# Fitting a nanobody to the FdxN element excision controlling factor

How can a few antibody loops grip a surface where tyrosines and aliphatic side chains lie beside a stretch of acidic residues? Burying nonpolar surface releases water, but burying a charge without a partner is costly. This is the problem posed by a site on the bacterial FdxN element excision controlling factor protein.

Target sequence: MDCQVESYQAIAQEIINDYARYQPSLGEIELRAIADGDSYLLISFGWNGDRRVHSTIIHLRIVDGKFWIERDETEEGVTQDLLERNVPKSDIVLAFYHPEDRKLTEFANA

Starting nanobody: QVQLQESGGGLVQAGGSLRLSCAASGTVSGILEEGWYRQAPGKEREFVAAIVFKVLKGYADSVKGRFTISRDNAKNTVYLQMNSLKPEDTAVYYCAVTLRLPLDPGSYAYWGQGTQVTVSS

Here is the predicted structure of the unmutated complex.
Amino acid sequence: MDCQVESYQAIAQEIINDYARYQPSLGEIELRAIADGDSYLLISFGWNGDRRVHSTIIHLRIVDGKFWIERDETEEGVTQDLLERNVPKSDIVLAFYHPEDRKLTEFANA
Amino acid sequence: QVQLQESGGGLVQAGGSLRLSCAASGTVSGILEEGWYRQAPGKEREFVAAIVFKVLKGYADSVKGRFTISRDNAKNTVYLQMNSLKPEDTAVYYCAVTLRLPLDPGSYAYWGQGTQVTVSS
Repeated sequence: MDCQVESYQAIAQEIINDYARYQPSLGEIELRAIADGDSYLLISFGWNGDRRVHSTIIHLRIVDGKFWIERDETEEGVTQDLLERNVPKSDIVLAFYHPEDRKLTEFANA
Repeated sequence: QVQLQESGGGLVQAGGSLRLSCAASGTVSGILEEGWYRQAPGKEREFVAAIVFKVLKGYADSVKGRFTISRDNAKNTVYLQMNSLKPEDTAVYYCAVTLRLPLDPGSYAYWGQGTQVTVSS
């Protein structure tokens, strides 16, 4: 396994674990960090009154040595977290954009 | 850093309505929660309403059914619609945001300067 890939795996794990420690003001909502292979998720679930809450907040992948941000409901917080950890923009894919729209960004297409 | 500016406060008679606005500027990425709090003279600041992850809304029991929190993503503005106002709602209303990590040590919450709401009998 490539040393950089192992470093990126540790970064991804750290990011979702850090978010999972956040305690929302809405006390019936839980956050759970889940990792399987190179897929890293933060899910929220619980109850808001009598309404069921279940949603994916972050979905981050490592594909061919790059971060793929499939979902980020934190106002691009995951992108910023990666940049602050010195991940180059060329190693970040904004996967929530259509491939043709990624060309308009300063991040990687794939 | 985030800067928050509340507006829309004022004097209103009991049973009336007001809409508060909270405009966010500066670095707005990484916001996890946006909320409203209030403080009456001689009392502790108390929770009023919040939006978590842009979609999950919650309210204090004392305002449930009368107040509505909402968000205009294009304007980076959070609103508090206050209906059926009571004299007990008189307070300075503050908006606040919770930013992403690190959470330790200390809080990464940012607060506005507040807007006065006065409800007369």

Structures and binding effects alike are predictions from computer models, not measurements. Numbering runs sequentially along each chain, without an antibody numbering scheme. Every change is made in the nanobody and compared with the template, the best design up to that point.

## CDR2 and the target's nonpolar surface

What happens when F53R puts a charge into CDR2? Predicted affinity is far lower. The binder's Phe53 rests against the target's Tyr22, Leu31 and Ile57, whereas the arginine variant has no reliable binding pose. These largely nonpolar neighbors probably offer a charged group little in return for the water it must shed.

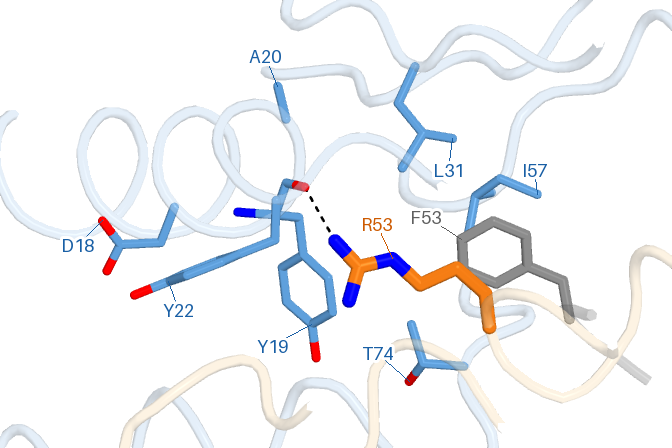
F53R near the target's Tyr22, Leu31 and Ile57, with the old side chain in gray, the new one in orange and target residues in blue. Throughout, dashed lines are the polar contacts of just the one model drawn; only those that persist from model to model count as bonds in the text.

How does arginine fare farther along the loop, in L56R? The change is computed to be unfavorable. The binder's Leu56 lies against the target's Ile29 and Val53, and with arginine the placement of the nanobody becomes uncertain. A compact hydrocarbon likely suits these aliphatic partners better than a long, charged chain.

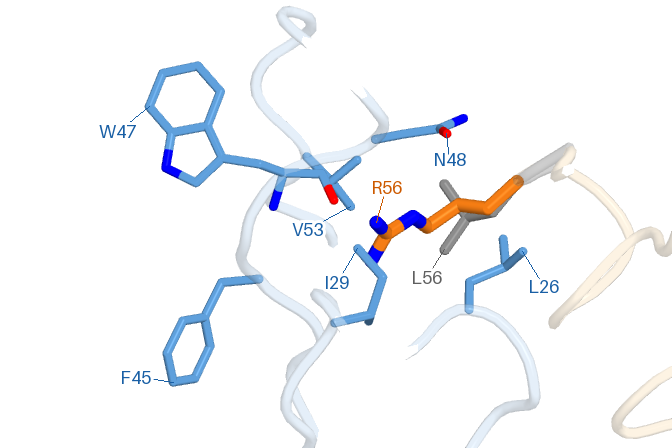
L56R, laid onto the earlier design's pose, near the target's Leu26, Ile29 and Val53.

What about F53M, which keeps position 53 nonpolar? The modelled interface deteriorates sharply. No dependable pose replaces the one that sets the binder's phenyl ring against the target's Tyr22, Leu31 and Ile57. Hydrophobicity alone seems insufficient, since flexible methionine cannot supply a broad, rigid face.

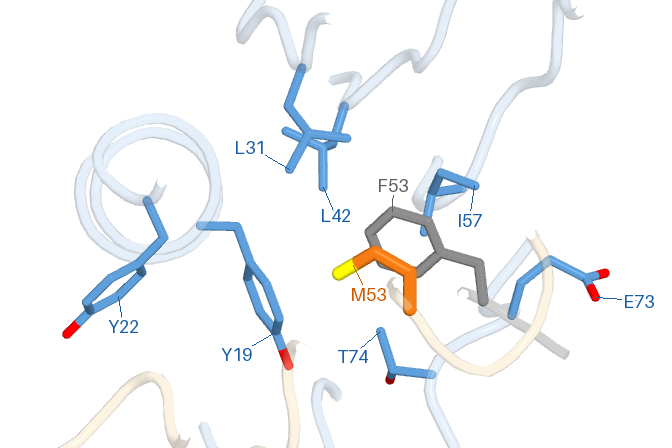
F53M with the target's Tyr22, Leu31 and Ile57.

## CDR1 and CDR3 around the target's tyrosines

What does an aromatic ring do in CDR1, as in L32Y? It is expected to hurt badly. The binder's Leu32 nestles against the target's Tyr19, Tyr22 and Thr74, but the tyrosine variant cannot be placed with confidence. A longer, flat side chain tipped with a hydroxyl may not fit where branched leucine does.

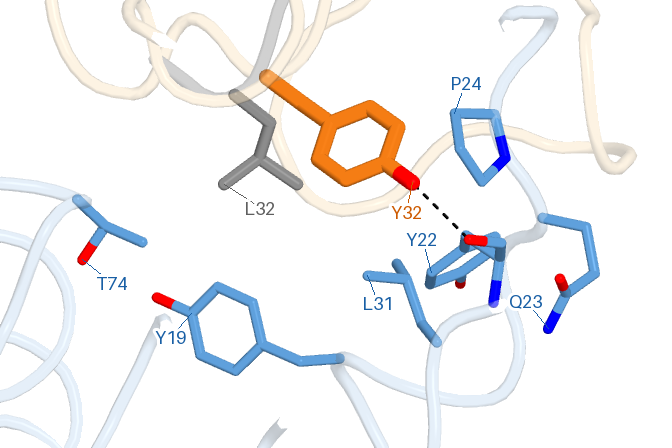
L32Y beside the target's Tyr19, Tyr22 and Thr74.

In CDR3, what follows from trading charge for hydrocarbon with R100I? Predicted affinity is lower. The binder's Arg100 leans on the target's Tyr19 and forms salt bridges with its Asp81 and Glu84. Isoleucine leaves the pose in doubt, plausibly because it has neither the reach nor the charge to engage those carboxylates.

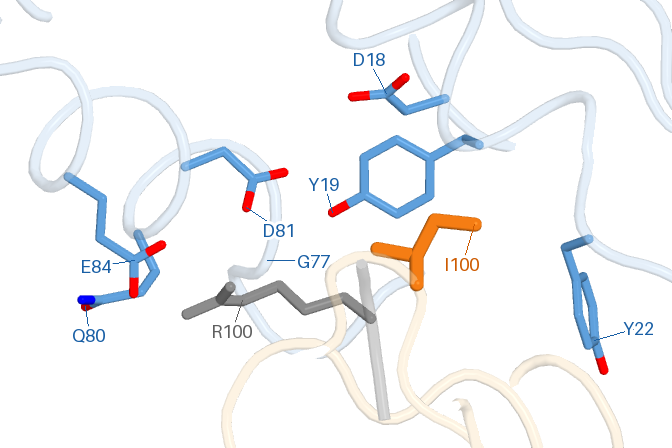
R100I near the target's Tyr19, Asp81 and Glu84.

How does the larger ring system of L32W behave? This trial is computed to be unfavorable. Leucine's fit against the target's Tyr19, Tyr22 and Thr74 gives way to an uncertain pose. Crowding is a reasonable guess, but tryptophan costs less than tyrosine, so size cannot be the whole explanation.

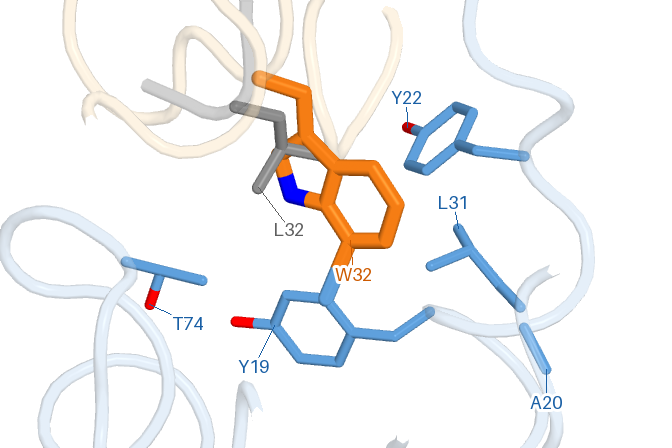
L32W among the target's Tyr19, Tyr22 and Thr74.

And L32N, which stays close to leucine's size? Predicted affinity is much lower, and no convincing pose emerges. Asparagine offers a polar amide where leucine offers hydrocarbon to the target's Tyr19 and Tyr22. Taken with the aromatic variants, this suggests that both shape and nonpolar character matter.

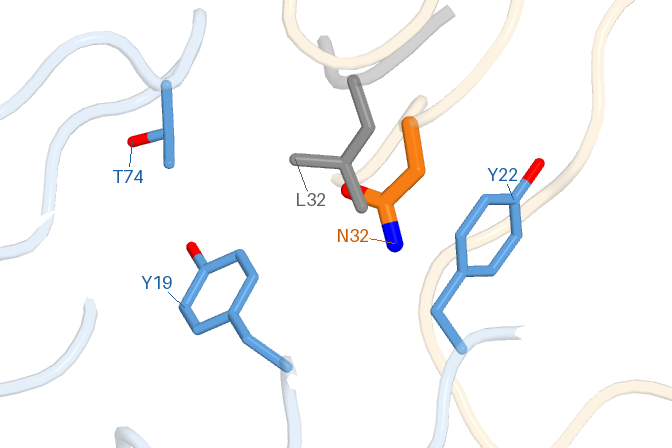
L32N with the target's Tyr19, Tyr22 and Thr74.

What is the effect of shortening the neighboring side chain with E33S? The modelled interface deteriorates greatly. The binder's Glu33 hydrogen-bonds to the target's Tyr22 and to both the side chain and backbone of its Ser25. Serine can form hydrogen bonds too, but is probably too short to span these partners, and the variant has no trustworthy pose.

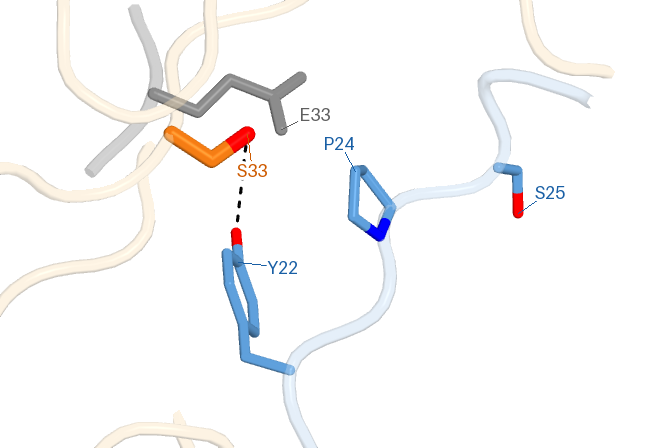
E33S near the target's Tyr22, Pro24 and Ser25.

## CDR1 and the acidic stretch

What happens when G30H gives a CDR1 glycine a side chain? The change is computed to be favorable, and it enters the template. The binder's Gly30 makes backbone hydrogen bonds with the target's Thr74 and Glu75. Histidine keeps the link to Thr74, lies against the target's Gly77 and hydrogen-bonds to its Asp81.

Elsewhere, the binder's Val55 meets the target's Glu73, Pro102 meets its Glu84 and Arg100 hydrogen-bonds to its Tyr19, while Leu32 loses touch with its Thr74. The gain may come from both the polar ring and this wider adjustment.

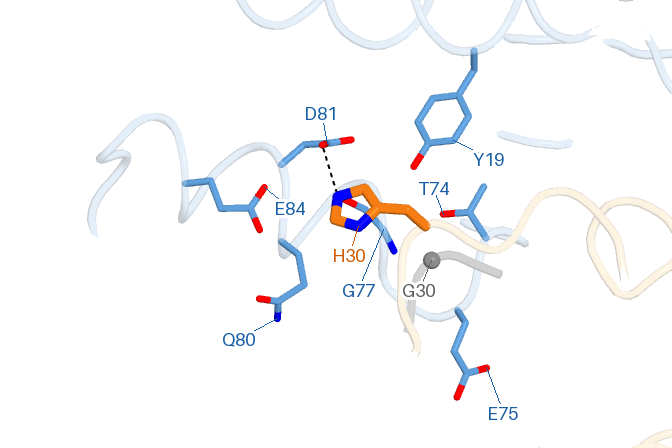
G30H beside the target's Thr74, Glu75, Gly77 and Asp81.

How does the charge reversal E34R play out in the same loop? Predicted affinity is higher, so Arg34 is carried forward with His30. The binder's Glu34 has no lasting contact with the target, whereas arginine lies along the target's Glu75 and forms a salt bridge with it. Swapping a like charge for an opposite one is the likely benefit.

The binder's Lys54 gives up its own bridge to Glu75 and gains a backbone hydrogen bond with the target's Glu73. In the same loop, Val52 reaches the target's Tyr22 and Phe53 its Tyr19, while in CDR1 His30 lets go of the target's Gly77 and Asp81.

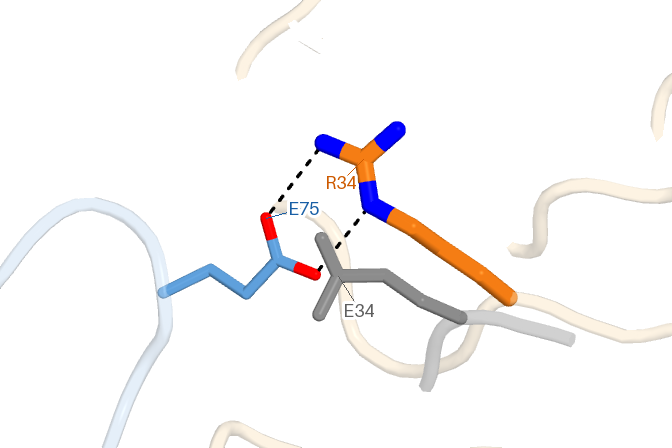
E34R with the target's Glu75.

## Along CDR2

What comes of K57N, which replaces a charge with a neutral amide? It is expected to hurt. Position 57 of the binder keeps its backbone hydrogen bond to the target's Asn48 and adds one to Arg51, and the binder's Arg100 no longer sits close to the like-charged Arg85 of the target. Against that, the binder's Val52 loses the target's Tyr22. These mixed shifts do not clearly explain the result.

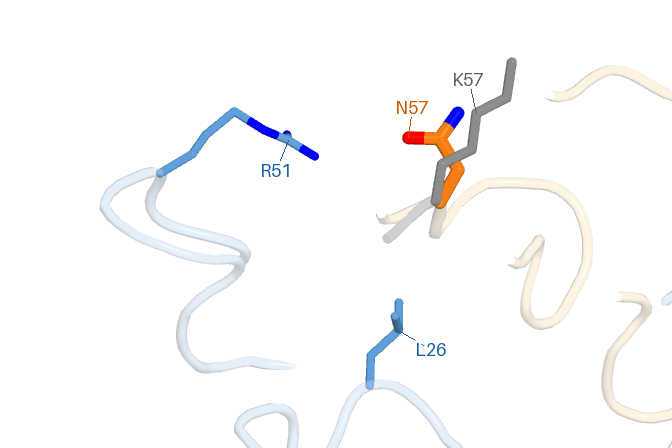
K57N near the target's Leu26 and Arg51.

How does a small, branched side chain perform in F53V? Predicted affinity is far lower. In this template, the binder's Phe53 touches the target's Tyr19, Tyr22, Leu31, Leu42, Ile57 and Thr74, of which valine retains only Tyr19 and Ile57.

The binder's Arg100 and Tyr108 come against the target's Tyr22, but Glu33 loses its hydrogen bond to that residue and Val52 its contact. The binder's Lys54 also parts from the target's Glu75. With arginine and methionine, this points to a pocket that needs a full aromatic ring.

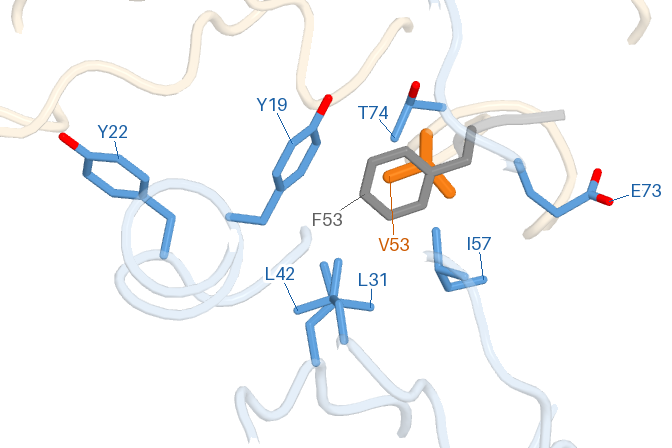
F53V among the target's Tyr19, Tyr22, Leu31, Leu42 and Ile57.

What does extra bulk do in L56W? The modelled interface deteriorates. Here the binder's Leu56 only grazes the target, while tryptophan presses against the target's Ile29, Ser44 and Val53. Meanwhile the binder's Arg100 loses its hydrogen bond to the target's Tyr19. Closer local contact need not mean a better fit overall, and both tryptophan and arginine may be too long for this spot.

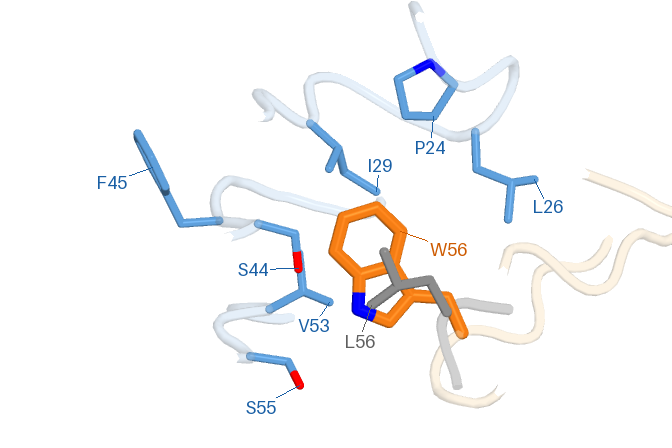
L56W near the target's Ile29, Ser44 and Val53.

What about V55H, one residue earlier? The change is expected to help, and it joins the template. The binder's Val55 rests on the target's Glu73, which histidine merely brushes, and Lys54 loses contact with the target's Glu75. However, the binder's Leu56 now settles against the target's Leu26, Ile29 and Val53. The benefit thus appears indirect, arising from a better-seated neighbor.

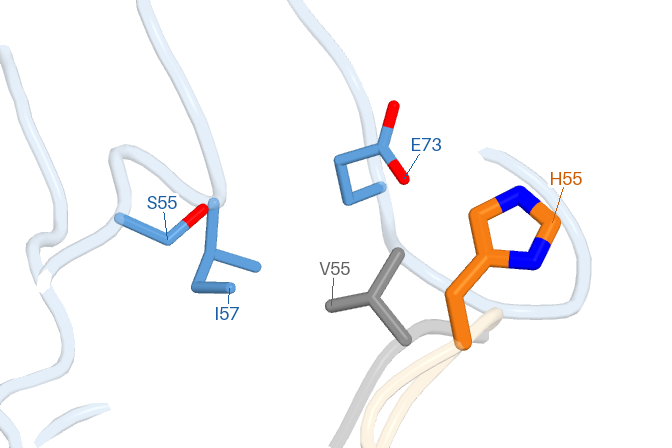
V55H with the target's Ser55, Ile57 and Glu73.

## The loops around the target's Tyr22

What results from trimming a CDR1 side chain with L32A? It is computed to be unfavorable. The binder's Leu32 touches the target's Tyr19 and Tyr22, but alanine reaches only Tyr22, which the binder's Arg100 now also contacts. A methyl group probably leaves the space underfilled. Leucine outperforms the smaller, polar and aromatic replacements tried.

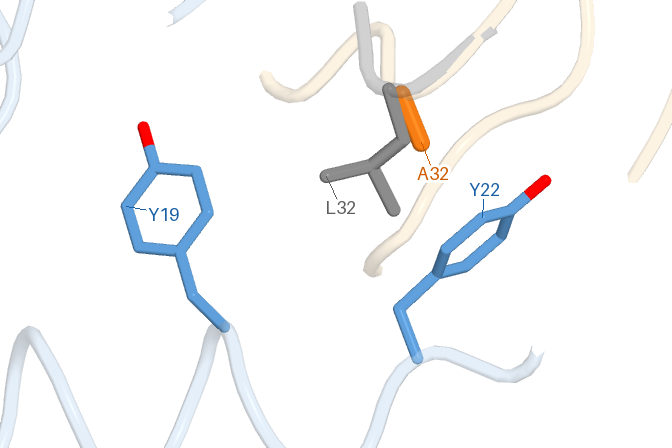
L32A beside the target's Tyr19 and Tyr22.

How is a large aromatic received next door, in E33W? Predicted affinity is drastically lower. The binder's Glu33 lies against the target's Tyr22 and Ser25 and hydrogen-bonds to both, while tryptophan yields no credible pose. An indole adds surface but cannot accept hydrogen bonds as a carboxylate does.

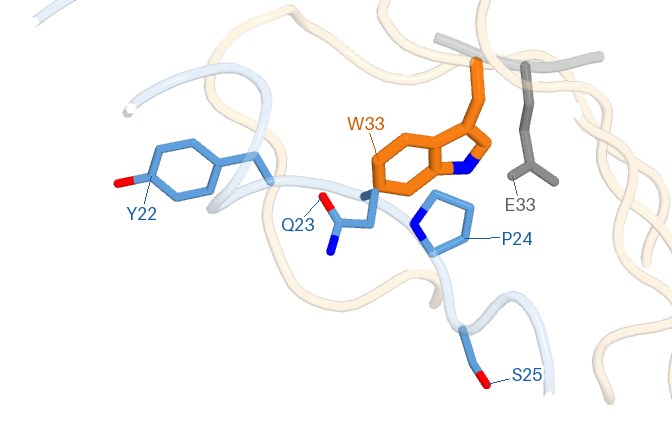
E33W near the target's Tyr22, Pro24 and Ser25.

What of E33L, which is nearer to glutamate in size? This is expected to hurt severely, and the pose is again unresolved. Leucine has no way to hydrogen-bond through its side chain to the target's Tyr22 and Ser25. Together, the serine, tryptophan and leucine trials suggest a need for acceptor oxygens at glutamate's reach.

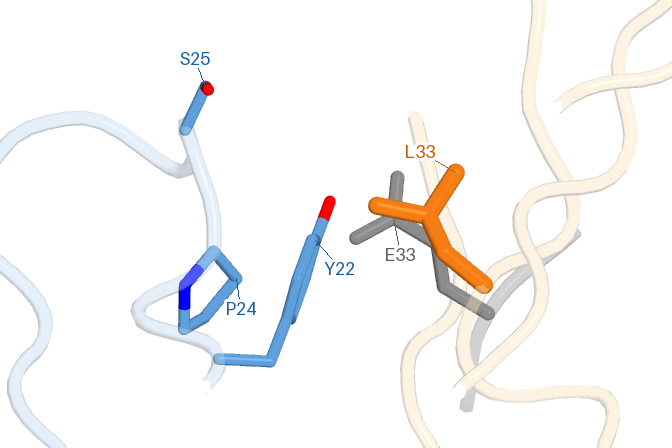
E33L with the target's Tyr22, Pro24 and Ser25.

What happens when S107M lengthens a side chain in CDR3? The modelled interface improves, and the change is kept. The binder's Ser107 scarcely reaches the target's Tyr22, whereas methionine lies against both Tyr22 and Arg21. The binder's Leu103 also gains contact with the target's Glu84. A flexible, nonpolar chain likely covers the tyrosine ring and the hydrocarbon stem of arginine better than serine can.

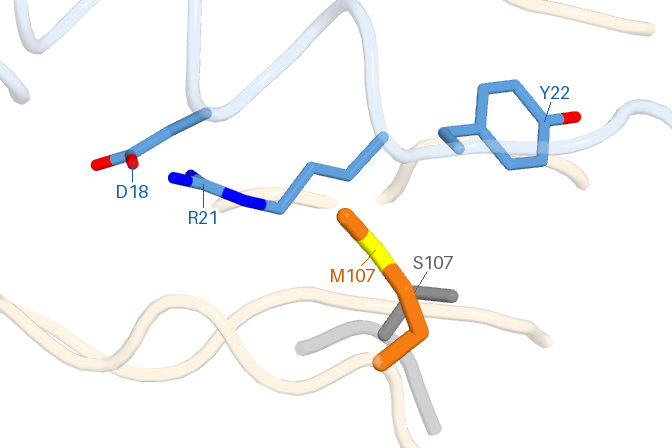
S107M near the target's Asp18, Arg21 and Tyr22.

## The whole interface

The best design carries G30H+E34R+V55H+S107M. Its predicted affinity is far higher than that of the starting nanobody, and its interface is modelled with confidence.

Final nanobody: QVQLQESGGGLVQAGGSLRLSCAASGTVSHILERGWYRQAPGKEREFVAAIVFKHLKGYADSVKGRFTISRDNAKNTVYLQMNSLKPEDTAVYYCAVTLRLPLDPGMYAYWGQGTQVTVSS

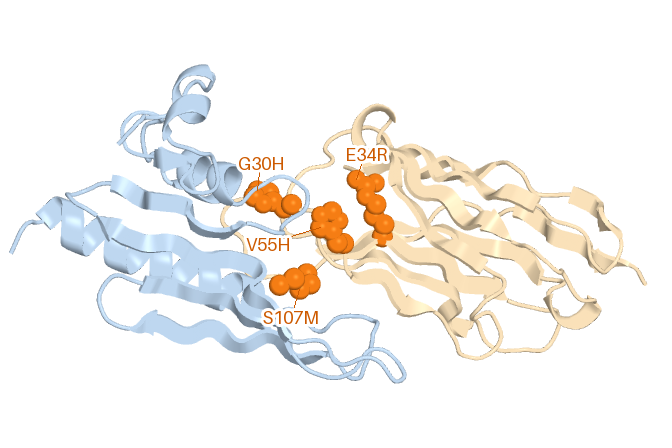
The whole final complex, with the target in pale blue, the binder in pale orange and the side chains that differ from the start as orange spheres.

The predictions favor a closely fitted center around the target's Tyr19 and Tyr22. The binder's position 53 calls for phenylalanine, which also reaches the target's Leu31 and Ile57, and position 32 for a medium-sized aliphatic such as leucine. Glutamate at 33 supplies hydrogen bonds to the target's Tyr22 and Ser25. Around this center, leucine at 56 suits the target's Leu26, Ile29 and Val53, and methionine at 107 covers its Arg21 and Tyr22.

Toward the acidic residues, the models favor positive or polar side chains. In the final complex, the binder's Arg34 and framework Arg71 pair with the target's Glu75, Arg100 pairs with its Asp18 and Asp81, and His30 hydrogen-bonds to its Glu84. Histidine is also preferred at the binder's position 55, and lysine over asparagine at 57.

The computed results argue against putting charge on the nonpolar patches, giving up the ring at 53, resizing the leucines at 32 and 56 or making them polar, and replacing the binder's Glu33 or Arg100 with side chains that cannot engage their polar partners.